The target was a bacterial DUF4123 domain-containing protein, or possibly one domain of it. Its binding site spanned several strands, flanked by an arginine-bearing loop and two aromatic helix residues.

Target sequence: MTSSSVVTQWQALADGYPQVKSISRPFEGGALSCLISRHQVPALLDLLRRYLQQHGMEIEQLGEGLPDYLVLAQQLQCQGDNFETEFLAPIKLYLQLTADFGGYLLCLQSDHSELLAQVQQLAPTPPMPWESFPELDPDTLGGLQGSLAFWQDYLWGPYWQWLRRSGIPKLGDGELARRWEEYSHWHNGEPELAAEQI

Starting nanobody, numbered sequentially: QVQLQESGGGLVQAGGSLRLSCAASGTTVSSVAMGWYRQAPGKEREFVAAINRLGRTDYADSVKGRFTISRDNAKNTVYLQMNSLKPEDTAVYYCAVSRSPLPFTDEYDYWGQGTQVTVSS

Co-folded model of the target and the binder:
């Protein structure tokens, strides 16, 4: 593979969601991270299992290293909120799922760009902000700190910016959704929501 | 505001040991990825070791088996235990924090001021 071909494959994914970045550790490849809703995890796991199987992974190794969602959910209950697995052959794949923010923090790294493209095509969506923070009033938020700043900067903000590429996002019906839409416009540099309501 | 303060550097003879400390404020060391980098005069800053939120570690090949990264959540501090030091390990060592969700990353948001490690032959 020429160096030009390698750069082009990661660049082709850089404008998608979740954004793919080239990284070198723990192995050379591409990586993505996002918050994914719980109901999409079965489809994610099915995608990863099918891809690995198509590339020669044995069914028994898949069952141990990448269980179906029911087994994974039981493991998370027994081992805390984190699941982690890694394969170095036949392809390189690192997966981490951490239960947080009402969903799962997904981190995925692979040396196969087509796998990461298929994850983008899965269209992972985070839980809505009121599902992540059911007790939080968005109208009281100013400067963000801690877990909320992390969620905004690395999980919700990137998703909002991707949605905004297709127009003004709508998160749902009702006053709570509108307040979180307004929060999202303010905290992502988009003050025009009120003007468009004229 | 995340602030990082390194300590524990100094002069040591080859074969000796040092433990570097990185005290953090404005963040919790168990909630971020943390790394150690080093820079010798006239050279680019290079990766030494990292520890992610889950405690998984990674090391540069040149230090594997000699250096150990660890953290103490109660003291909000990350350590770099450096054993079997060589003159080639002479550098300013920097502690760094990434808030990125990726387990390991080349992008770090905050850096300490550095601590000098000098290994004499």
């Amino acid at each position: 593979m020429t160096s030009s071909s390698v750069v082009t494959q990661w660049q082709a994914l850089a404008d998608g969601y979740p954004q793919v970045k080239s990284i070198s550790r723990p192995f050379e490849g591409g990586a993505l991270s996002c918050l994914i809703s719980r109901h999409q995890v079965p489809a994610l796991l099915d995608l990863l299992r099918r891809y690995l199987q198509q590339h020669g992974m044995e069914i028994e190794q898949l069952g141990e290293g990448l269980p179906d969602y029911l087994v994974l959910a039981q493991q998370l209950q027994c081992q805390g909120d984190n699941f982690e697995t890694e394969f170095l052959a036949p392809i390189k794949l690192y997966l981490q799922l951490t239960a947080d923010f009402g969903g799962y923090l997904l981190c995925l790294q692979s040396d196969h760009s087509e796998l990461l493209a298929q994850v983008q095509q899965l269209a992972p969506t985070p839980p809505m902000p009121w599902e992540s923070f059911p007790e939080l009033d968005p109208d009281t938020l100013g400067g963000l700190q801690g877990s909320l700043a992390f969620w905004q900067d690395y999980l919700w903000g990137p998703y909002w910016q991707w949605l905004r590429r297709s127009g003004i996002p709508k998160l749902g019906d009702g006053e709570l959704a509108r307040r979180w839409e307004e929060y999202s416009h303010w905290h992502n540099g988009e003050p025009e929501l009120a003007a468009e309501q004229i | 505001q995340v602030q990082l303060q390194e300590s524990g550097g100094g002069l040591v003879q080859a074969g000796g040991s040092l433990r570097l400390s990185c005290a953090a404020s404005g963040t919790t060391v168990s909630s971020v990825a943390m790394g150690w980098y080093r820079q010798a005069p006239g050279k680019e800053r290079e990766f030494v070791a990292a520890i992610n939120r889950l405690g998984r570690t990674d090391y540069a090949d040149s230090v594997k088996g000699r250096f150990t990264i660890s953290r103490d959540n109660a003291k909000n501090t990350v350590y770099l235990q450096m054993n079997s030091l060589k003159p080639e390990d002479t550098a300013v060592y920097y502690c760094a924090v990434s808030r990125s969700p990726l387990p390991f990353t080349d992008e770090y948001d905050y850096w300490g001021q550095g601590t000098q490690v000098t290994v004499s032959s």

All structures and outcomes here were computed, and none was measured in the laboratory.

At the start, the binder's CDR3 laid Pro101, Leu102 and Pro103 across the strands, while Arg99 reached target Asp153 and Tyr154. In CDR2, Arg56 formed salt bridges with target Glu84 and Glu86, and Asp58 formed one with target Arg25. Each step mutated the running best and was compared with it.

## Step 1

R56K, Y59E, P101D and L102I together were predicted to destabilize the complex greatly. Binder Pro101 had nestled against target Ser33, Leu105, Phe150 and Tyr154, a mostly nonpolar patch where burying aspartate would probably be costly. The variant had no reliable pose, so its contacts were unknown, and the starting design stayed.

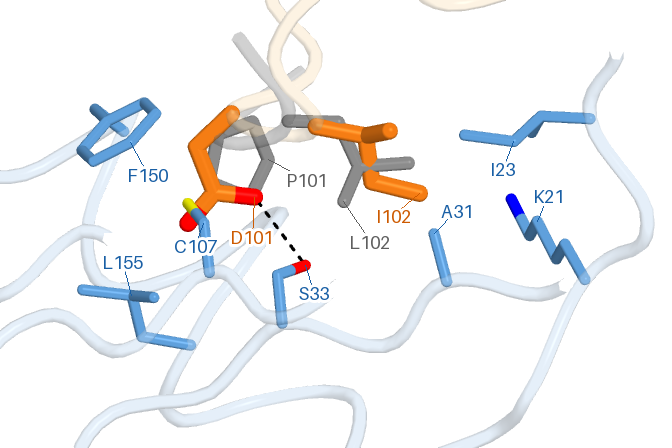
P101D and L102I near target Ala31, Ser33 and Phe150, with old side chains gray, new ones orange and target residues blue. In every panel, a dashed line is a polar contact in that particular model; some don't hold up in repeat predictions, and the text doesn't count them.

## Step 2

With D58W and D106Q, the prediction was a large destabilization. Tryptophan could not reproduce binder Asp58's salt bridge to target Arg25, while Asp106 had only grazed target Ile23 and Ser24. Removing two acids near an arginine may have hurt, but the new arrangement was uncertain.

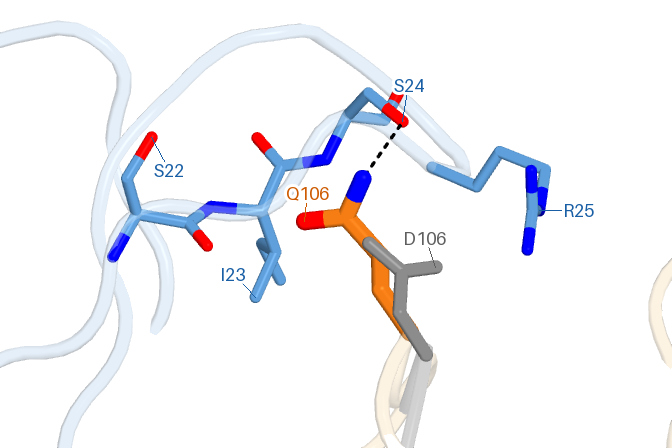
D106Q beside target Ile23, Ser24 and Arg25.

## Step 3

Combining R56Y, D58Y, S100V and D106H was predicted to destabilize the complex severely. The variant could not be placed with confidence. Its neutral tyrosines replaced the salt-bridge partners of target Glu84, Glu86 and Arg25, plausibly sacrificing charge pairing while adding awkward bulk.

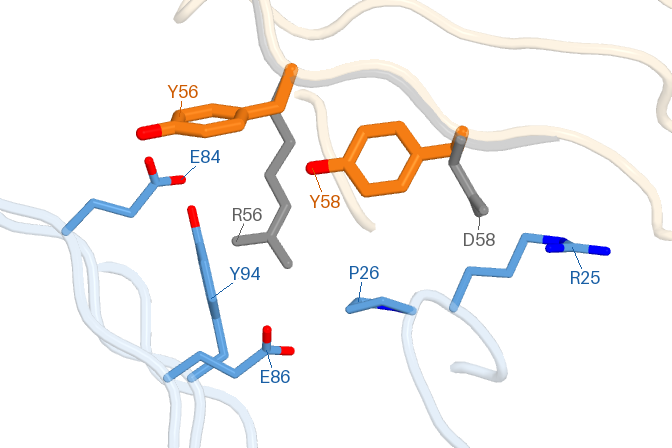
R56Y and D58Y overlaid on the earlier pose, near target Arg25, Glu84 and Glu86.

## Step 4

Y59L and E107Q were predicted to stabilize the complex, and both entered the running best. Binder Leu59 kept tyrosine's hydrogen bond to target Arg25, which used the binder's backbone and needed no particular side chain. Gln107, like glutamate, merely brushed target Lys21, and binder Phe104 lost its packing against Arg25. These contacts did not explain the gain.

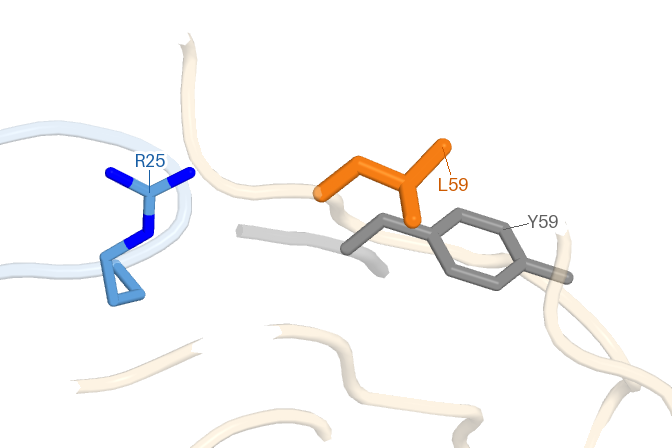
Y59L next to target Arg25.

## Step 5

Introducing L54R and D106P strongly destabilized the modelled complex. Binder Leu54 had rested against target Asn82, Glu84 and Gln96; arginine kept Asn82 and added a salt bridge to target Asp81. In the running best, binder Asp106 now packed against target Ile23 and Ser24 and hydrogen-bonded to the serine's backbone and side chain. Proline retained only Ile23, so the lost hydrogen bonds may have outweighed the new charge pair.

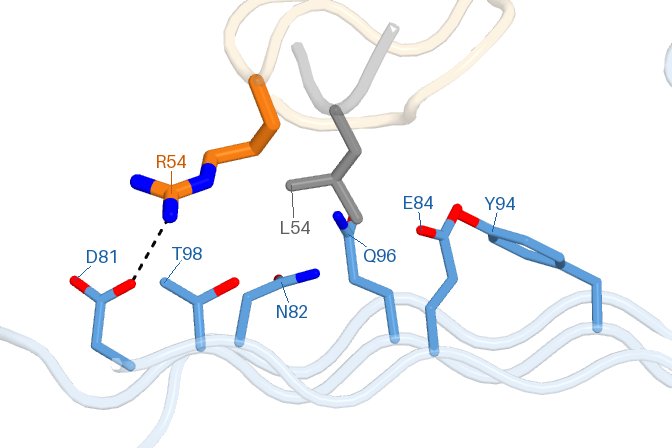
L54R among target Asp81, Asn82, Glu84 and Gln96.

## Step 6

The pair R53Q and F104Y was predicted to destabilize the complex sharply. Binder Arg53 had skimmed target Leu105, whereas glutamine found no lasting partner. Tyr104 kept phenylalanine's contact with target Pro26 and added Arg25. The contacts offered no clear reason for so large a loss.

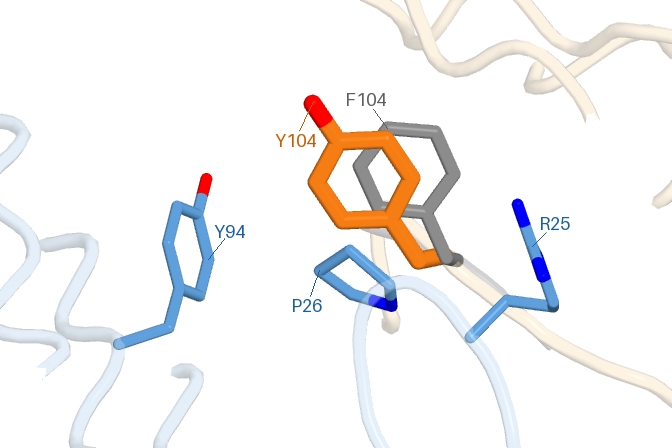
F104Y with target Arg25, Pro26 and Tyr94.

## Step 7

L54V, L59F, R99I and P101E brought a large predicted destabilization and left no trustworthy pose. Binder Arg99 and Pro101 had both leaned on target Tyr154. As in step 1, an acid at 101 probably suited that aromatic patch poorly, although the other mutations could have contributed.

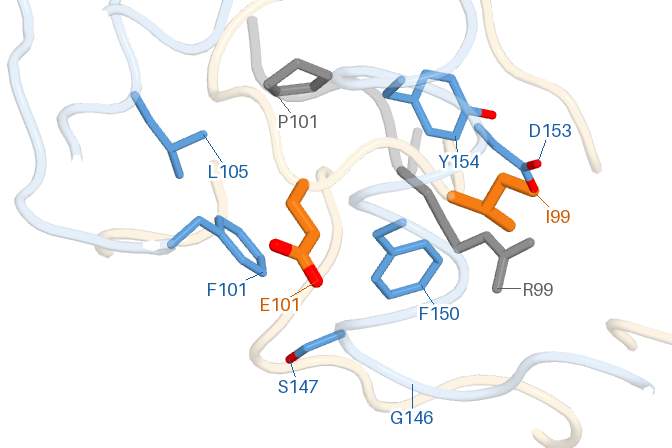
P101E and R99I near target Phe150, Asp153 and Tyr154.

## Step 8

Together, N52S, D58I, R99M and T105P were predicted to stabilize the complex, and all were carried forward. Binder Ile58 gave up aspartate's salt bridge but packed against target Arg25 and Pro26, while binder Asp106 gained a salt bridge to Arg25. That arginine thus had an acid for its charged tip and a nonpolar neighbor for its stem, a possible source of the gain.

Binder Met99 preserved packing against target Tyr154, Ser52 lost asparagine's faint contacts, and Pro105 lightly touched target Ile23 and Arg25. Elsewhere in the binder, Phe104 regained Arg25 and Leu59 lost its backbone hydrogen bond. No single mutation could be credited.

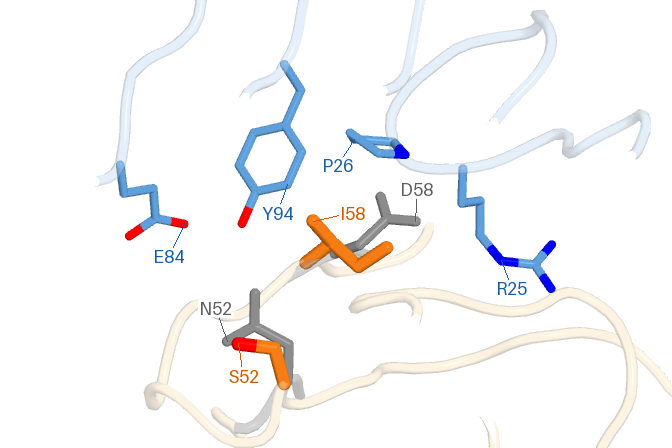
D58I and N52S with target Arg25, Pro26, Glu84 and Tyr94.

## Step 9

S52G, I58D, S100N and P105S destabilized the computed complex and were dropped. Binder Asp58 recovered its salt bridge to target Arg25, but Asp106 lost its own, suggesting that the acids competed. Gly52 and Ser105 made no steady contacts, and Asn100 only glancing ones. Adding glycine and removing proline may also have loosened the loops.

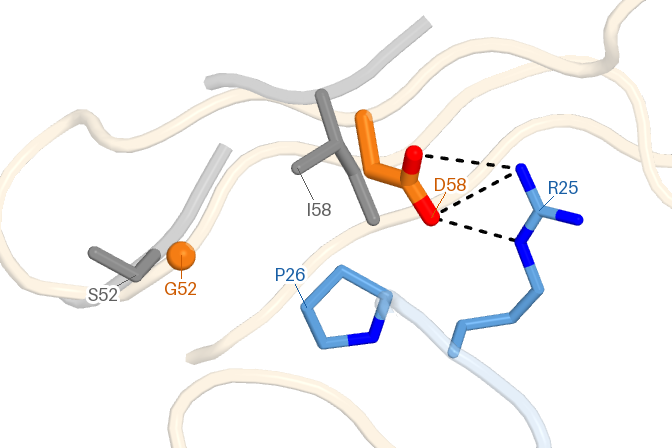
I58D and S52G with target Arg25 and Pro26.

## Step 10

For F104M and D106Y, a steep loss of complex stability was predicted. Binder Phe104 had lain against target Arg25 and Pro26, while Asp106 bonded to target Ser24 and Arg25. No dependable pose emerged, but losing both a flat ring and a negative charge probably disrupted contact with this loop.

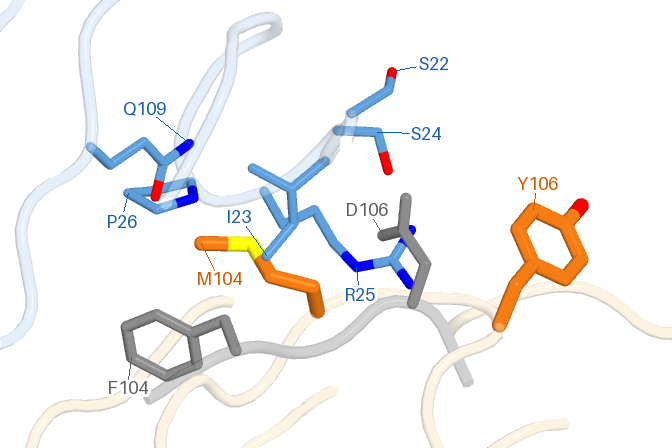
D106Y and F104M overlaid on the earlier pose, beside target Ser24, Arg25 and Pro26.

## Step 11

Pairing P103L with D106Y was predicted to destabilize the complex greatly. Binder Pro103 had fitted against target Tyr94 and Cys107. Leucine lacks proline's backbone restraint, and tyrosine again removed the charge at 106. With the new contacts unresolved, either could have been responsible.

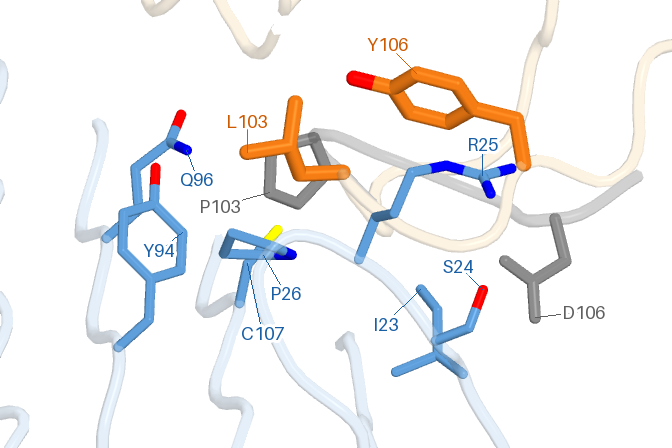
D106Y and P103L superimposed on the earlier pose, near target Ser24, Arg25, Tyr94 and Cys107.

## Step 12

M99Y and D106W heavily destabilized the predicted complex, leaving its geometry in doubt. A rigid ring may have fitted target Tyr154 less readily than the binder's flexible Met99. Tryptophan, meanwhile, could not stand in for the small carboxylate that had linked target Ser24 and Arg25.

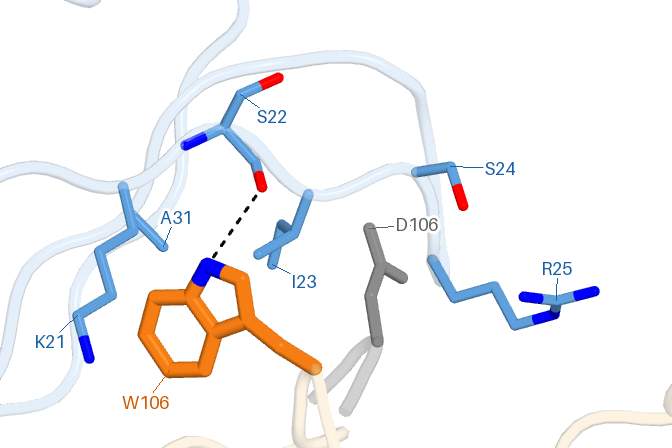
D106W alongside target Ile23, Ser24 and Arg25.

## Step 13

The mutations L54H and S100I were predicted to be strongly destabilizing. Binder Leu54 had contacted target Asn82 and Gln96, while Ser100 scarcely reached target Tyr154. Histidine may have fitted poorly, or branched isoleucine may have distorted CDR3; there was no reliable structure to distinguish these possibilities.

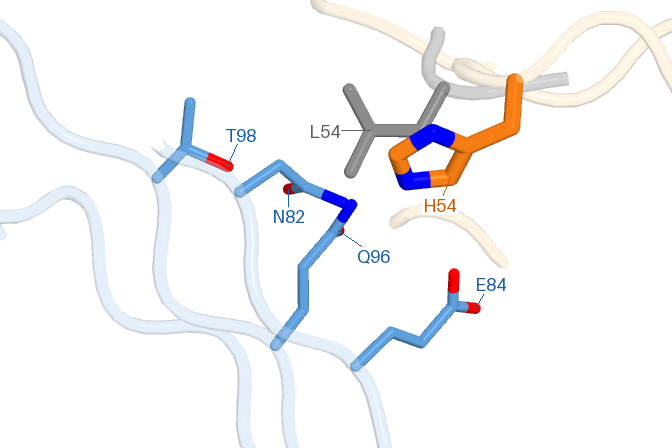
L54H among target Asn82, Glu84 and Gln96.

## Step 14

Making L54Y, M99R, L102I and P103I caused a major predicted destabilization. Binder Leu102 had met target Ala31, and Pro103 had met target Tyr94 and Cys107. Isoleucines kept this tip nonpolar but changed its shape, and tyrosine added bulk at 54. Poor fit was plausible, though the pose was uncertain.

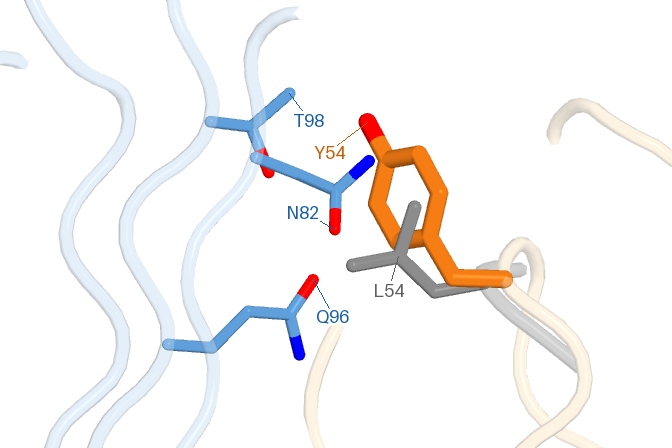
L54Y overlaid on the earlier pose, near target Asn82, Gln96 and Thr98.

## Step 15

A33I and Q107E stabilized the modelled complex and became part of the running best. Neither position touched the target steadily, before or after. Binder Leu102 gained contact with target Cys107, while Ile58 and Phe104 lost target Pro26, and Pro101 lost target Leu105. The contacts left the gain unexplained, although Ile33 in CDR1 might have supported the neighboring loops.

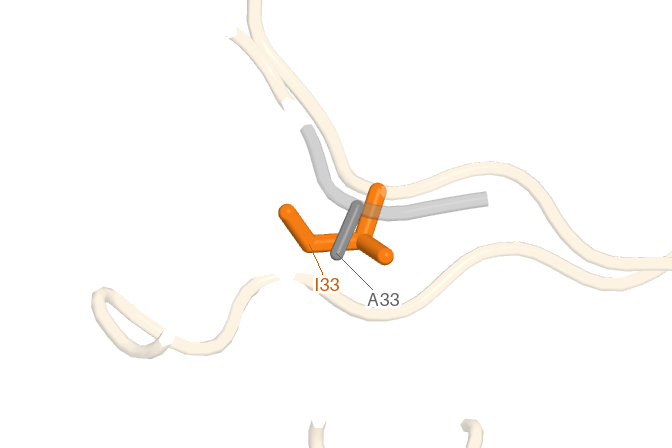
A33I, with no target residue close enough to be drawn.

## Step 16

R53E, R56N, S100T and P103H were predicted to destabilize the complex severely. Binder Arg53 had rested on target Phe150, and Arg56 had paired with target Glu86. Asparagine could not keep that salt bridge, and histidine may have crowded Pro103's place against target Tyr94 and Cys107. The variant's placement remained unresolved.

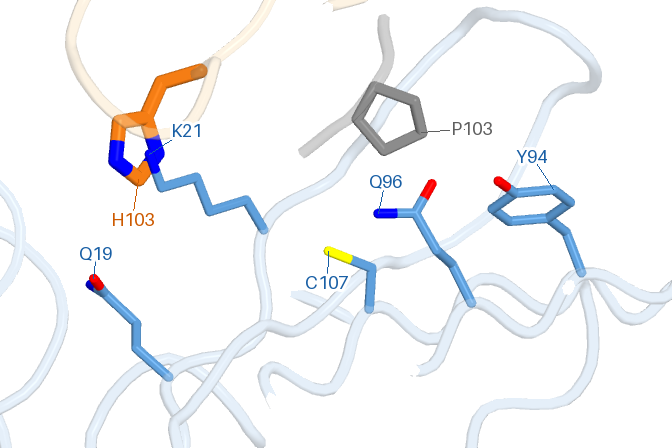
P103H superimposed on the earlier pose, near target Tyr94, Gln96 and Cys107.

## The overall best

The design from step 15 was the best, with a predicted complex far more stable than the starting one and a confidently modelled interface. It carried A33I, N52S, D58I, Y59L, R99M and T105P, position 107 having returned to glutamate.

Final sequence: QVQLQESGGGLVQAGGSLRLSCAASGTTVSSVIMGWYRQAPGKEREFVAAISRLGRTILADSVKGRFTISRDNAKNTVYLQMNSLKPEDTAVYYCAVSMSPLPFPDEYDYWGQGTQVTVSS

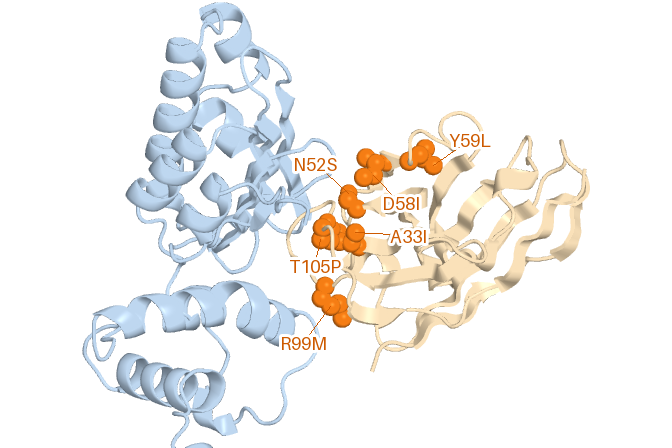
The whole final complex, with the target pale blue, the binder pale orange and side chains that differ from the start as orange spheres.

## What the predictions favored

Across the target's strands and aromatic patch, the predictions favored a compact, nonpolar CDR3 tip of Pro101, Leu102 and Pro103, with a flexible side chain such as Met99 against target Tyr154. At the target's loop, they favored a small acid, binder Asp106, bonding to Ser24 and Arg25. Binder Phe47, Ile58 and Phe104 packed around that arginine, and binder Tyr37 hydrogen-bonded to it. In CDR2, the preferred arrangement kept positive Arg56 by target Glu86 and Tyr94, medium-sized aliphatic Leu54 by target Asn82 and Gln96, and long Arg53 against target Phe150.

Because mutations always came in groups, these preferences were inferred from patterns. Within that limit, the predictions argued against acids at binder position 101, larger replacements for Pro103, exchanging Leu54 or Arg56, and giving up the carboxylate at 106.